Q: Which surface of the target, the DUF6916 domain-containing protein from Paenibacillus, does this nanobody cover? Here are the two chains, each numbered sequentially from its first residue rather than by an antibody scheme.
Target: MRADSFSSFHGALHTGFKVLLEESEAELILIEAKDTGTSPDYEQFSLLFAGPPEPFFPQQIYLFQHPQLGELHLFTVPVGKNPEGFLYEVIFSRPLAAQ
Starting nanobody: EVQLVESGGGLVQAGGSLRLSCAASGRTESIYEMGWFRQAPGKERTFVARIIVAFGSTYYADSVKGRFTISRDNAKNTVYLQMNSLKPEDTAIYYCAARVLESPSSPAEYWGQGTQVTVSS

Here is the predicted structure of the unmutated complex.
């Protein structure tokens, strides 16, 4: 089962994802799922997560946990900072099964 | 609201250079990303380069990597695209774009009017 599809994430908009660090964890809220280049044979989309002022997640792969989507390993890139915390982007770019 | 104004386009010979500018005005404090896109005649708009405001990280399309450099003057809310080693294939209208967070969960995009770059062989 593919839990990391665009439709799965779109259905999880405005919900919390638990993201694990070595000694702590944080909740990131999915605030945007954007189709950035889908064709019959290719899927490209981006996700934007809002996180707290602490902890900060440097660019790397993290384990995300979600009640409906399960566990996901997502390459996460910080892309914003505001008074309420940080913004993070995850980009998916892959051929679909029919390639 | 954010307004974006591009400048610096023109006609240049292959192998030459141009520097594009994009000045942002309005509620610029909420901008978290700025970038450049281009649209060649008869083609769809495609990504060229972007810069992340808070971290200074830059990203480029493969077709321009090593030839184009995006940079930002934080004090002036202006981004630049230095285009070197220009090729006829770089001929396009170049658009500046900004991504803003209008509220904690309300991202938005703003676009400039575009500036024409024509590279002659």
């Amino acid at each position: 089962m593919r839990a990391d599809s665009f439709s799965s994430f779109h259905g999880a908009l405005h919900t919390g994802f638990k993201v694990l660090l070595e000694e702590s964890e944080a909740e990131l809220i999915l605030i945007e799922a954007k189709d950035t280049g889908t064709s019959p044979d290719y899927e490209q989309f981006s996700l934007l997560f809002a996180g707290p002022p602490e902890p900060f997640f440097p660019q790397q792969i993290y384990l995300f946990q979600h009640p409906q989507l399960g566990e996901l390993h997502l390459f996460t890139v910080p892309v914003g900072k505001n008074p309420e915390g940080f913004l993070y982007e995850v980009i998916f770019s892959r051929p679909l099964a029919a390639q | 609201e954010v307004q974006l104004v591009e400048s610096g386009g023109g006609l240049v010979q292959a192998g030459g250079s141009l520097r594009l500018s994009c000045a942002a005005s309005g509620r610029t404090e909420s901008i978290y990303e700025m970038g450049w896109f281009r649209q060649a005649p008869g083609k769809e708009r495609t990504f060229v380069a972007r810069i992340i405001v808070a971290f200074g990280s830059t990203y480029y399309a493969d077709s321009v990597k090593g030839r184009f450099t995006i940079s930002r003057d934080n004090a002036k809310n202006t981004v630049y695209l230095q285009m070197n080693s220009l090729k006829p294939e770089d001929t396009a209208i170049y658009y500046c774009a900004a991504r803003v967070l209008e509220s904690p969960s309300s991202p938005a995009e703003y676009w400039g009017q575009g500036t024409q770059v024509t590279v002659s062989s």

A: It covers a face built mostly from strands, where greasy and charged residues sit side by side. The target's Ile31, Leu48, Val79, Phe86 and Leu87 offer hydrophobic surface, while its Glu32, Lys34 and Glu89 offer charge. In the starting model, the binder's Phe55 in CDR2 lies against target Phe56, Pro78, Val79, Gly80 and Phe86. Three salt bridges surround that contact: binder Arg50 with target Glu89, binder Arg99 with target Glu32, and binder Glu109 with target Lys34. Two pairs of like charges also sit close: binder Glu33 near target Glu89, and binder Arg99 near target Lys34. All of these structures and rankings come from computation, not measurement, so real binding could turn out differently.

Q: Take p.Leu101Trp first, in the middle of CDR3. What happens?

A: It is predicted to strengthen binding, and it becomes the running best. Leu101 touches only target Leu87. Trp101 reaches Asn82, Gly85 and Phe86 as well, and Ser106 of the binder gains a hydrogen bond to the backbone of target Ile31. Two neighboring contacts go, Ser105 with Ile31 and Pro107 with Glu32. The likely reason for the gain is size: a large aromatic ring covers more of this surface than leucine can.

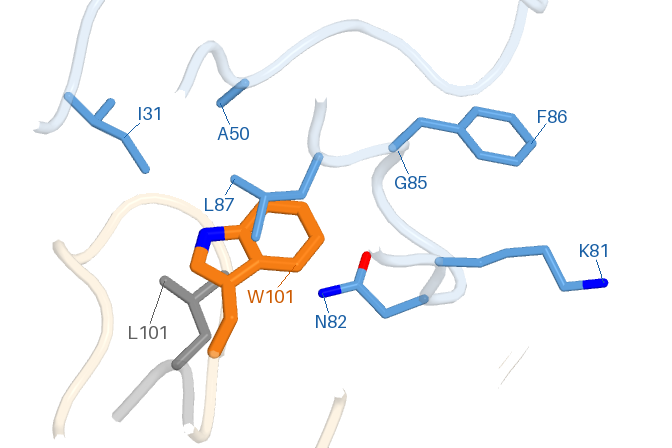
Close-up of p.Leu101Trp, with the old side chain in gray, the new one in orange and target residues including Asn82, Phe86 and Leu87 in blue. These views use one predicted model apiece and draw its polar contacts as dashes; the text goes by what most predictions agree on, which may be fewer bonds.

Q: Next, p.Ser105Thr/p.Pro107Val, further along CDR3?

A: The pair comes out ahead in the prediction and is carried forward. Thr105 makes only slight contact with target His14 and Ile31, where Ser105 grazes Ile31 alone. Val107 keeps Pro107's contact with Leu48 and trades Ile31 for Glu32. Trp101 now also reaches Lys81, though Ser106 loses its hydrogen bond. These are small shifts, and the two substitutions are not separated, so neither can claim the gain.

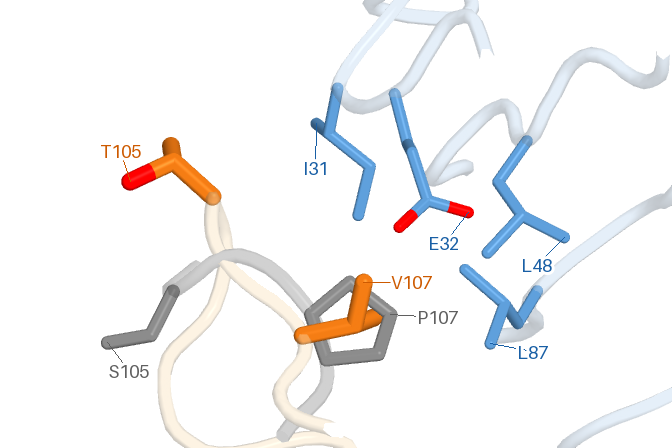
Close-up of p.Ser105Thr/p.Pro107Val beside target residues Ile31, Glu32 and Leu48.

Q: What about p.Ile52Gln/p.Glu109Arg, one substitution in CDR2 and one late in CDR3?

A: This round is predicted to bind far worse, so the running best stands. Gln52 still rests on target Val79, as Ile52 does. At 109, a salt bridge with target Lys34 becomes two positive charges close together, and the Arg50 salt bridge with Glu89 disappears too. The charge reversal is a plausible cause, but the round does not isolate it.

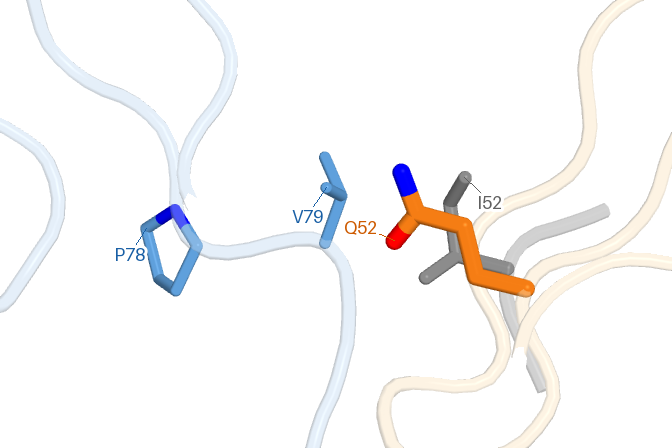
Close-up of p.Ile52Gln from this round, with target residues Pro78 and Val79.

Q: And p.Arg99Tyr, near the start of CDR3?

A: Binding is predicted to weaken greatly, and the substitution is dropped. In the running best, Arg99 pairs with target Glu32 despite having Lys34 close by. With Tyr99 the model settles on no reliable placement, so there are no new contacts to read. Tyrosine is neutral and cannot replace the salt bridge, which probably matters here.

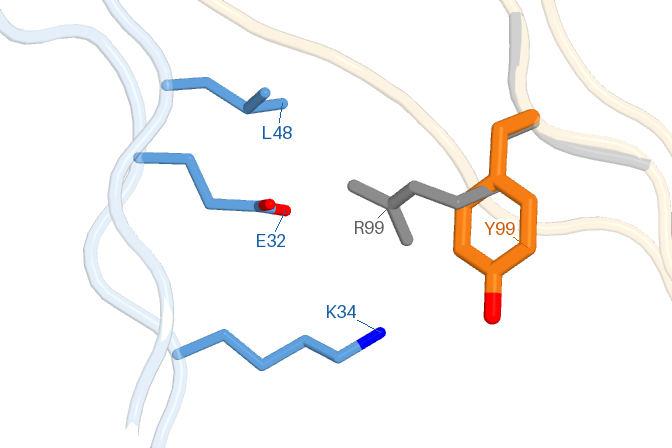
Close-up of p.Arg99Tyr, the variant laid onto the earlier design's pose, with target residues Glu32 and Lys34.

Q: Now CDR2 again: p.Arg50His/p.Ile52Leu?

A: It falls far behind in the prediction, and the running best is kept. Leu52 holds the same contact with target Val79 that Ile52 has. His50, by contrast, finds no lasting partner, and the salt bridge with Glu89 is gone. That loss looks like the likelier problem, though both substitutions arrive together.

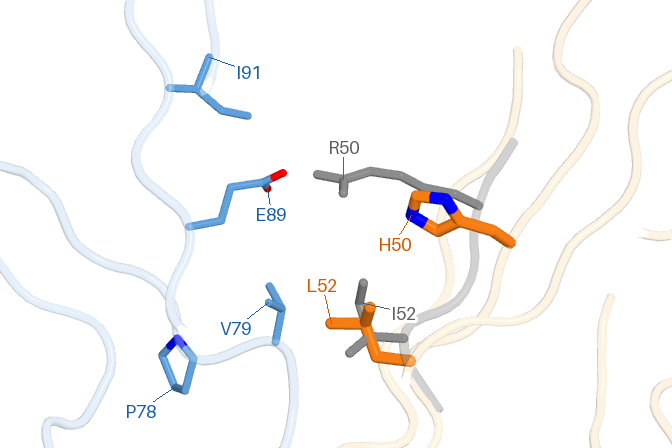
Close-up of p.Arg50His/p.Ile52Leu, with target residues Val79 and Glu89.

Q: Does p.Arg50Asn/p.Ile52Gly fare any differently at the same two positions?

A: No, it is also predicted to bind far worse, and it is not kept. The running best has Arg50 bonded to target Glu89 and Ile52 against Val79. The variant gives no dependable pose, so what replaces those contacts is unknown. Asparagine has no charge to offer Glu89 and glycine has no side chain to cover Val79; either could contribute.

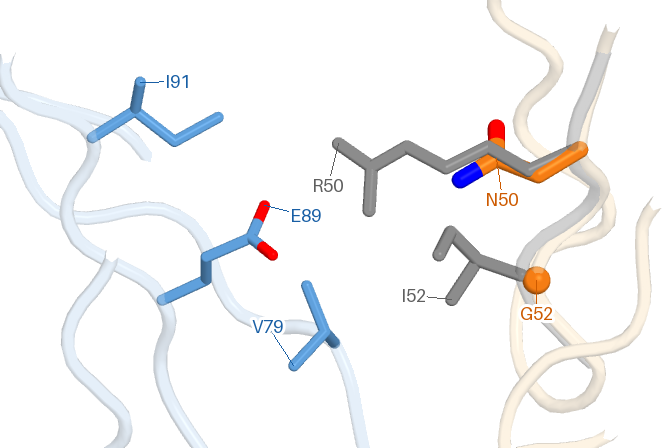
Close-up of p.Arg50Asn/p.Ile52Gly, the variant laid onto the earlier design's pose, with target residues Val79 and Glu89.

Q: Back in CDR3, what does p.Trp101Gln/p.Thr105Lys do?

A: It is predicted to weaken binding, and the running best does not change. Trp101 spans target Lys81, Asn82, Gly85, Phe86 and Leu87. Gln101 keeps Leu87 and forms a hydrogen bond to Asn82, but the rest of that coverage goes. Lys105 grazes His14 and Ile31 much as Thr105 does. One polar bond probably does not repay the lost aromatic surface, although the round leaves the two effects mixed.

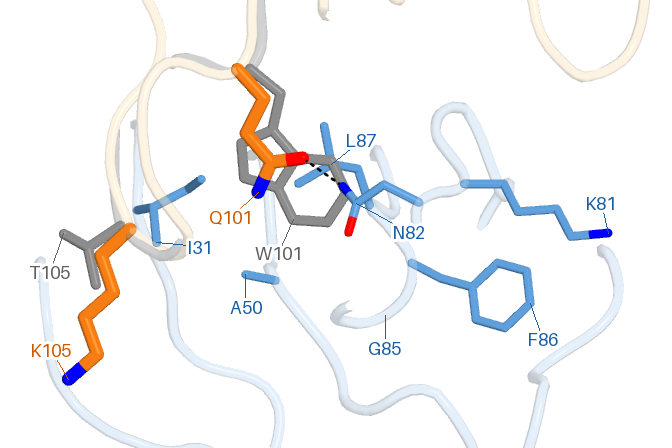
Close-up of p.Trp101Gln/p.Thr105Lys, with target residues Ile31, Asn82, Phe86 and Leu87.

Q: Suppose both large aromatics become leucine: p.Phe55Leu/p.Trp101Leu?

A: The double substitution comes out far behind in the prediction and is set aside. Phe55 and Trp101 both lie against target Phe86 in the running best, and each covers several other residues. No trustworthy pose emerges for the variant. Leucine is greasy but smaller and not aromatic, which may be the difficulty; this round cannot say which position matters more.

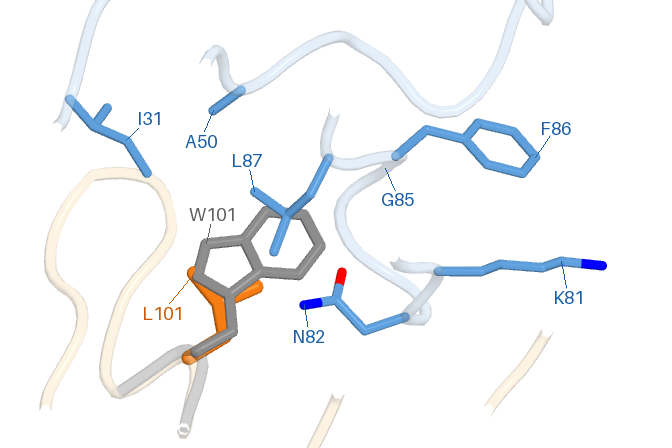
Close-up of p.Trp101Leu from this round, with target residues Asn82, Phe86 and Leu87.

Q: What about three at once, p.Arg50His/p.Ile52Trp/p.Val107Tyr?

A: The trio is predicted to bind far worse, so nothing is carried forward. It puts at stake the Arg50 salt bridge with target Glu89, the Ile52 contact with Val79, and the Val107 contacts with Glu32 and Leu48. The modelled pose is too uncertain to show what becomes of them. Bulky rings at 52 and 107 may not fit, but the blame cannot be divided.

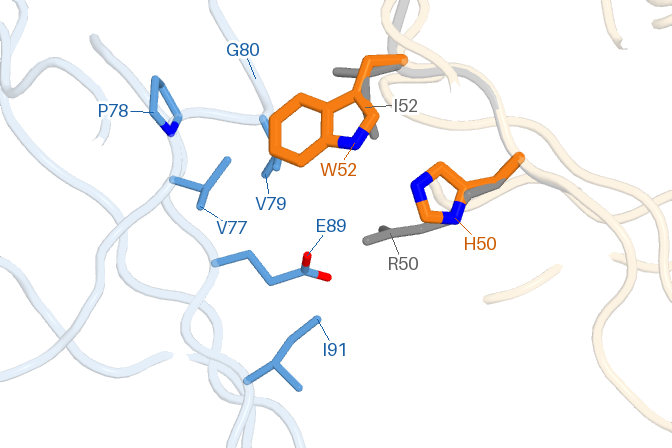
Close-up of p.Arg50His/p.Ile52Trp from this round, the variant laid onto the earlier design's pose, with target residues Val79 and Glu89.

Q: And the single substitution p.Ser106Met, in CDR3?

A: Predicted binding is essentially unchanged, and the running best stays. Ser106 makes only marginal contact with target Ile31, and so does Met106. The longer, greasier side chain finds nothing new to cover, which fits the flat result.

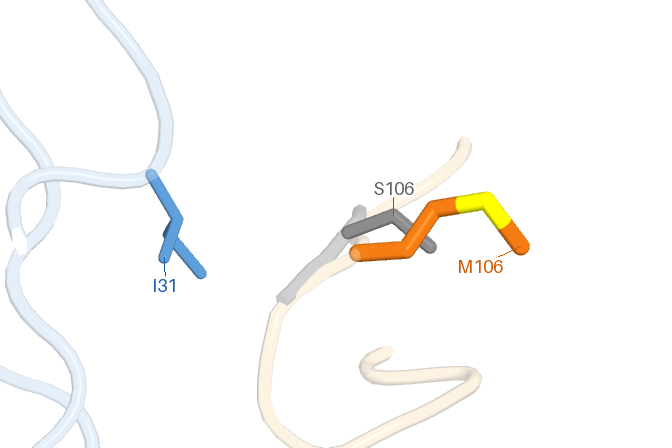
Close-up of p.Ser106Met beside target residue Ile31.

Q: Then p.Phe55Leu by itself?

A: Alone, it is predicted to weaken binding severely, and it is rejected. Phe55 lies across target Phe56, Pro78, Val79, Gly80 and Phe86, whereas Leu55 merely brushes Pro78. Val107 also loses its contact with Glu32. Leucine seems too small to fill the aromatic ring's place.

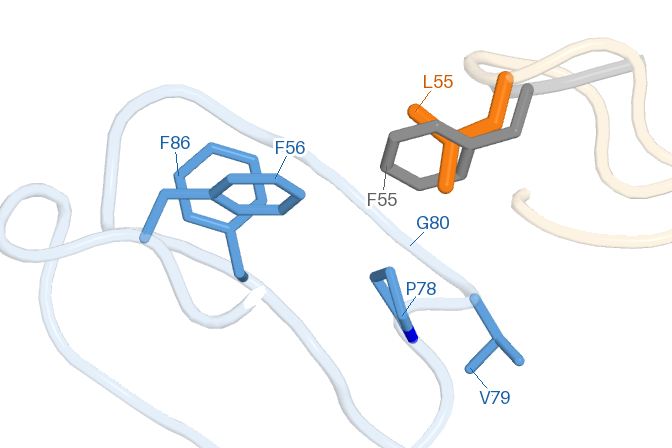
Close-up of p.Phe55Leu, with target residues Phe56, Pro78, Val79 and Phe86.

Q: How about p.Tyr59Phe, just past the tip of CDR2?

A: It makes next to no difference in the prediction, and the running best is retained. Tyr59 touches target Val77 only lightly, and Phe59 does the same. The substitution removes a hydroxyl that has no recorded role at this interface.

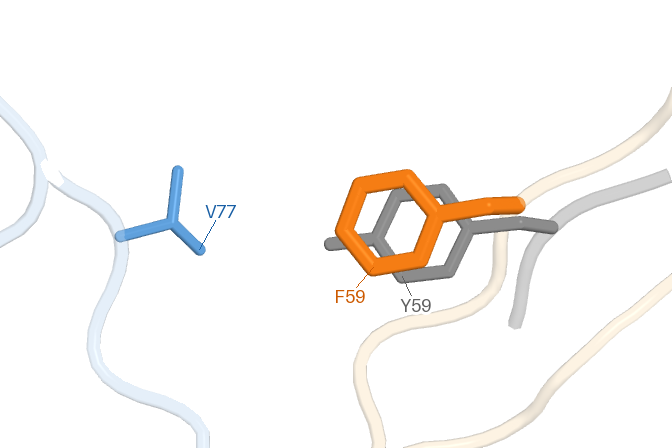
Close-up of p.Tyr59Phe beside target residue Val77.

Q: And in CDR1, p.Tyr32Met?

A: Here binding is predicted to be far worse, so Tyr32 remains. The direct contacts barely explain it: Met32 still lies on target Val79 and Leu87, just as Tyr32 does. The one recorded loss is Val107's contact with Glu32. Perhaps the aromatic ring itself matters, but that is only a guess.

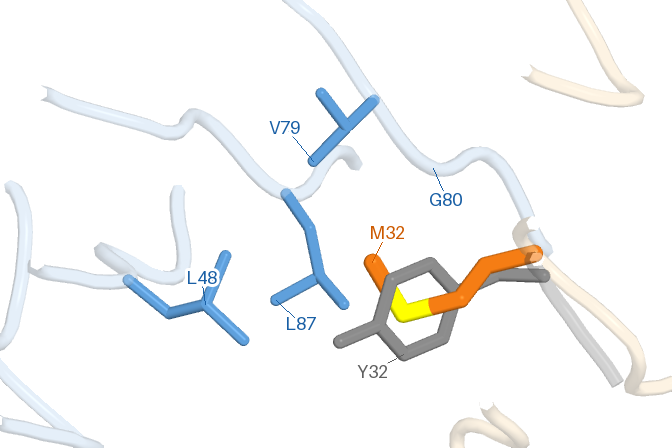
Close-up of p.Tyr32Met, with target residues Val79 and Leu87.

Q: What does p.Phe55Asn/p.Thr105Trp give, with one aromatic removed and another added?

A: It lands far behind in the prediction and is discarded. Trp105 does gain target Ile29 and Ile31, and Tyr59, Trp101 and Pro104 pick up contacts with Ile91, Gly80 and Glu84. Yet Asn55 only grazes Val77 and Pro78, leaving most of Phe55's surface behind. A small polar side chain suits that greasy patch poorly, and the new contacts apparently do not compensate.

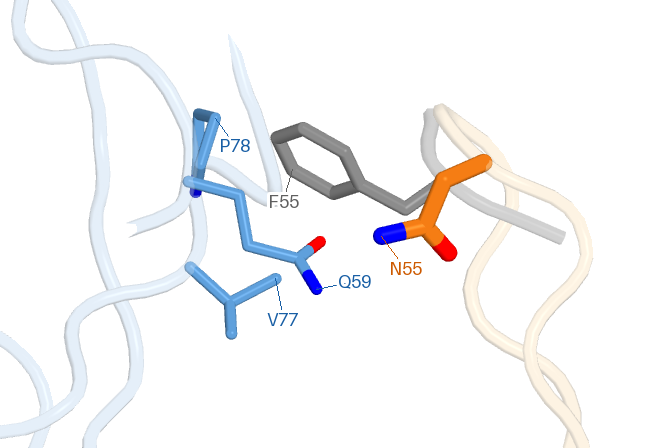
Close-up of p.Phe55Asn from this round, the old binder laid onto the new pose, with target residues Val77 and Pro78.

Q: Now p.Trp101Leu alone?

A: On its own it is predicted to weaken binding greatly, and Trp101 stays. Leu101 keeps only target Leu87, giving up Lys81, Asn82, Gly85 and Phe86. Ala54 and Thr105 make better contact with Lys81 and Ile31, but that does not rescue the ranking. Lost aromatic coverage is the simplest explanation.

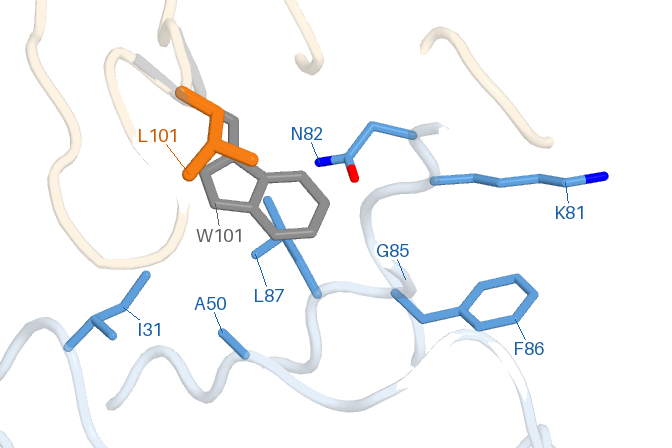
Close-up of p.Trp101Leu alone, with target residues Lys81, Asn82, Phe86 and Leu87.

Q: And p.Ile52Leu/p.Ala54Asp/p.Pro104Tyr, spread over CDR2 and CDR3?

A: This trio is predicted to bind better, and all three substitutions join the running best. Leu52 keeps the contact with target Val79. Asp54 makes fuller contact with Lys81 than Ala54 and hydrogen-bonds to its backbone. Tyr104 covers Ala50, Gly51 and Glu84, which Pro104 hardly meets, and hydrogen-bonds to the backbone of Gly51. Thr105 also settles more firmly on Ile31. A negative charge near Lys81 and a larger side chain at 104 both make sense, but their shares are unknown.

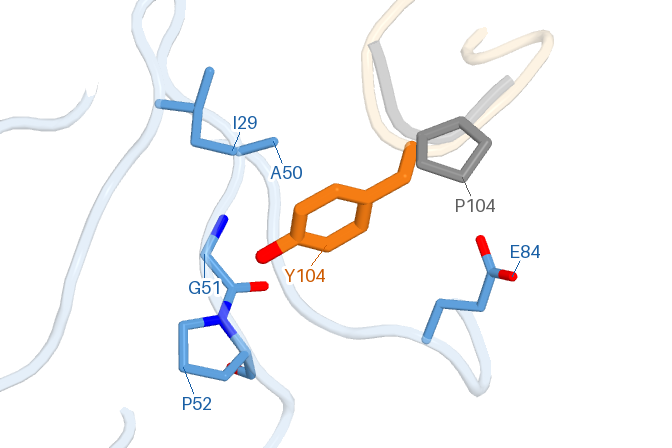
Close-up of p.Pro104Tyr from this round, with target residues Ala50, Gly51 and Glu84.

Q: What follows from p.Asp54Ser/p.Tyr104Pro/p.Val107Pro?

A: The combination is predicted to bind worse, and the running best is unchanged. Ser54 still touches target Lys81 but loses the hydrogen bond, and Pro104 keeps only a faint contact with Glu84. Pro107 exchanges Glu32 for Ile31 while holding Leu48. New hydrogen bonds from Ser103 to Glu84 and from Ser106 to the backbone of Ile31 do not make up the difference. Losing Tyr104's contacts and Asp54's charge may both count, but the round does not separate them.

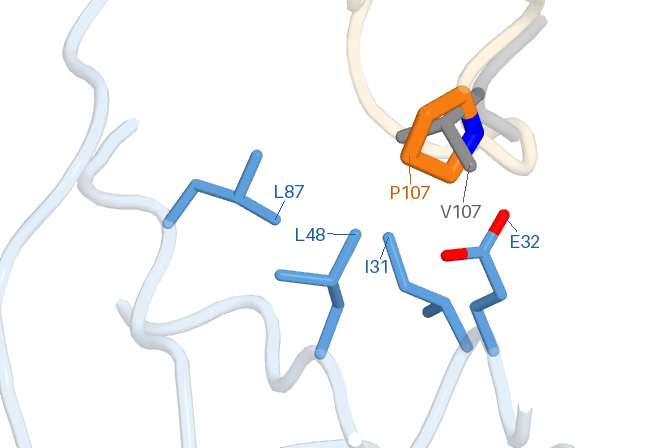
Close-up of p.Val107Pro from this round, with target residues Ile31, Glu32 and Leu48.

Q: Which design is the overall best, then?

A: It is the one carrying p.Ile52Leu/p.Ala54Asp/p.Leu101Trp/p.Pro104Tyr/p.Ser105Thr/p.Pro107Val, and it is predicted to bind far better than the start.
Best design: EVQLVESGGGLVQAGGSLRLSCAASGRTESIYEMGWFRQAPGKERTFVARILVDFGSTYYADSVKGRFTISRDNAKNTVYLQMNSLKPEDTAIYYCAARVWESYTSVAEYWGQGTQVTVSS

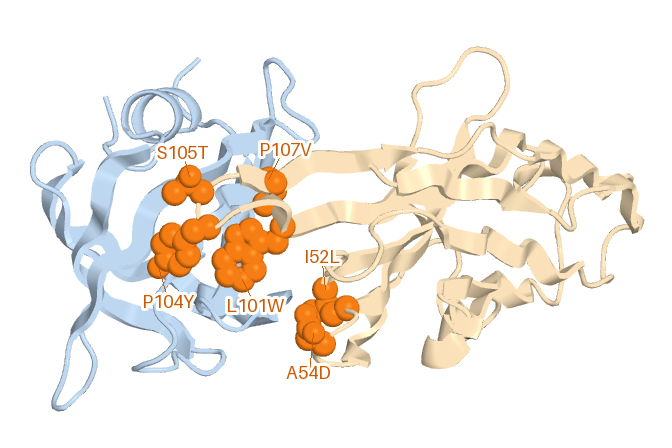
The whole final complex, with the target in pale blue, the binder in pale orange and the side chains that differ from the start as orange spheres.

Q: So what does this target want from a binder?

A: The predictions favor large aromatics over the greasy patch. Phe55 and Trp101 have the clearest support, since leucine alone at either position costs a great deal. Tyr32 also seems important, though its contacts do not show why.

They also favor charges matched to the target's. Arg99 opposite Glu32 is supported by a single substitution. Arg50 opposite Glu89 was only ever replaced along with residue 52, but Leu52 appears in the best design, which makes the loss of Arg50 the likelier fault when histidine and leucine came together. Glu109 opposite Lys34 looks worth keeping, with the caveat that its reversal was paired with another substitution.

At the edges, Asp54 near Lys81 and Tyr104 over Ala50 and Gly51 look favorable as part of a group, as do Thr105 and Val107; none has been tested alone. Positions 59 and 106 tolerate the one substitution tried at each.

What the predictions advise against is shrinking the key aromatics, putting a polar side chain in their place, or giving up a salt bridge. New contacts elsewhere did not make up for such losses.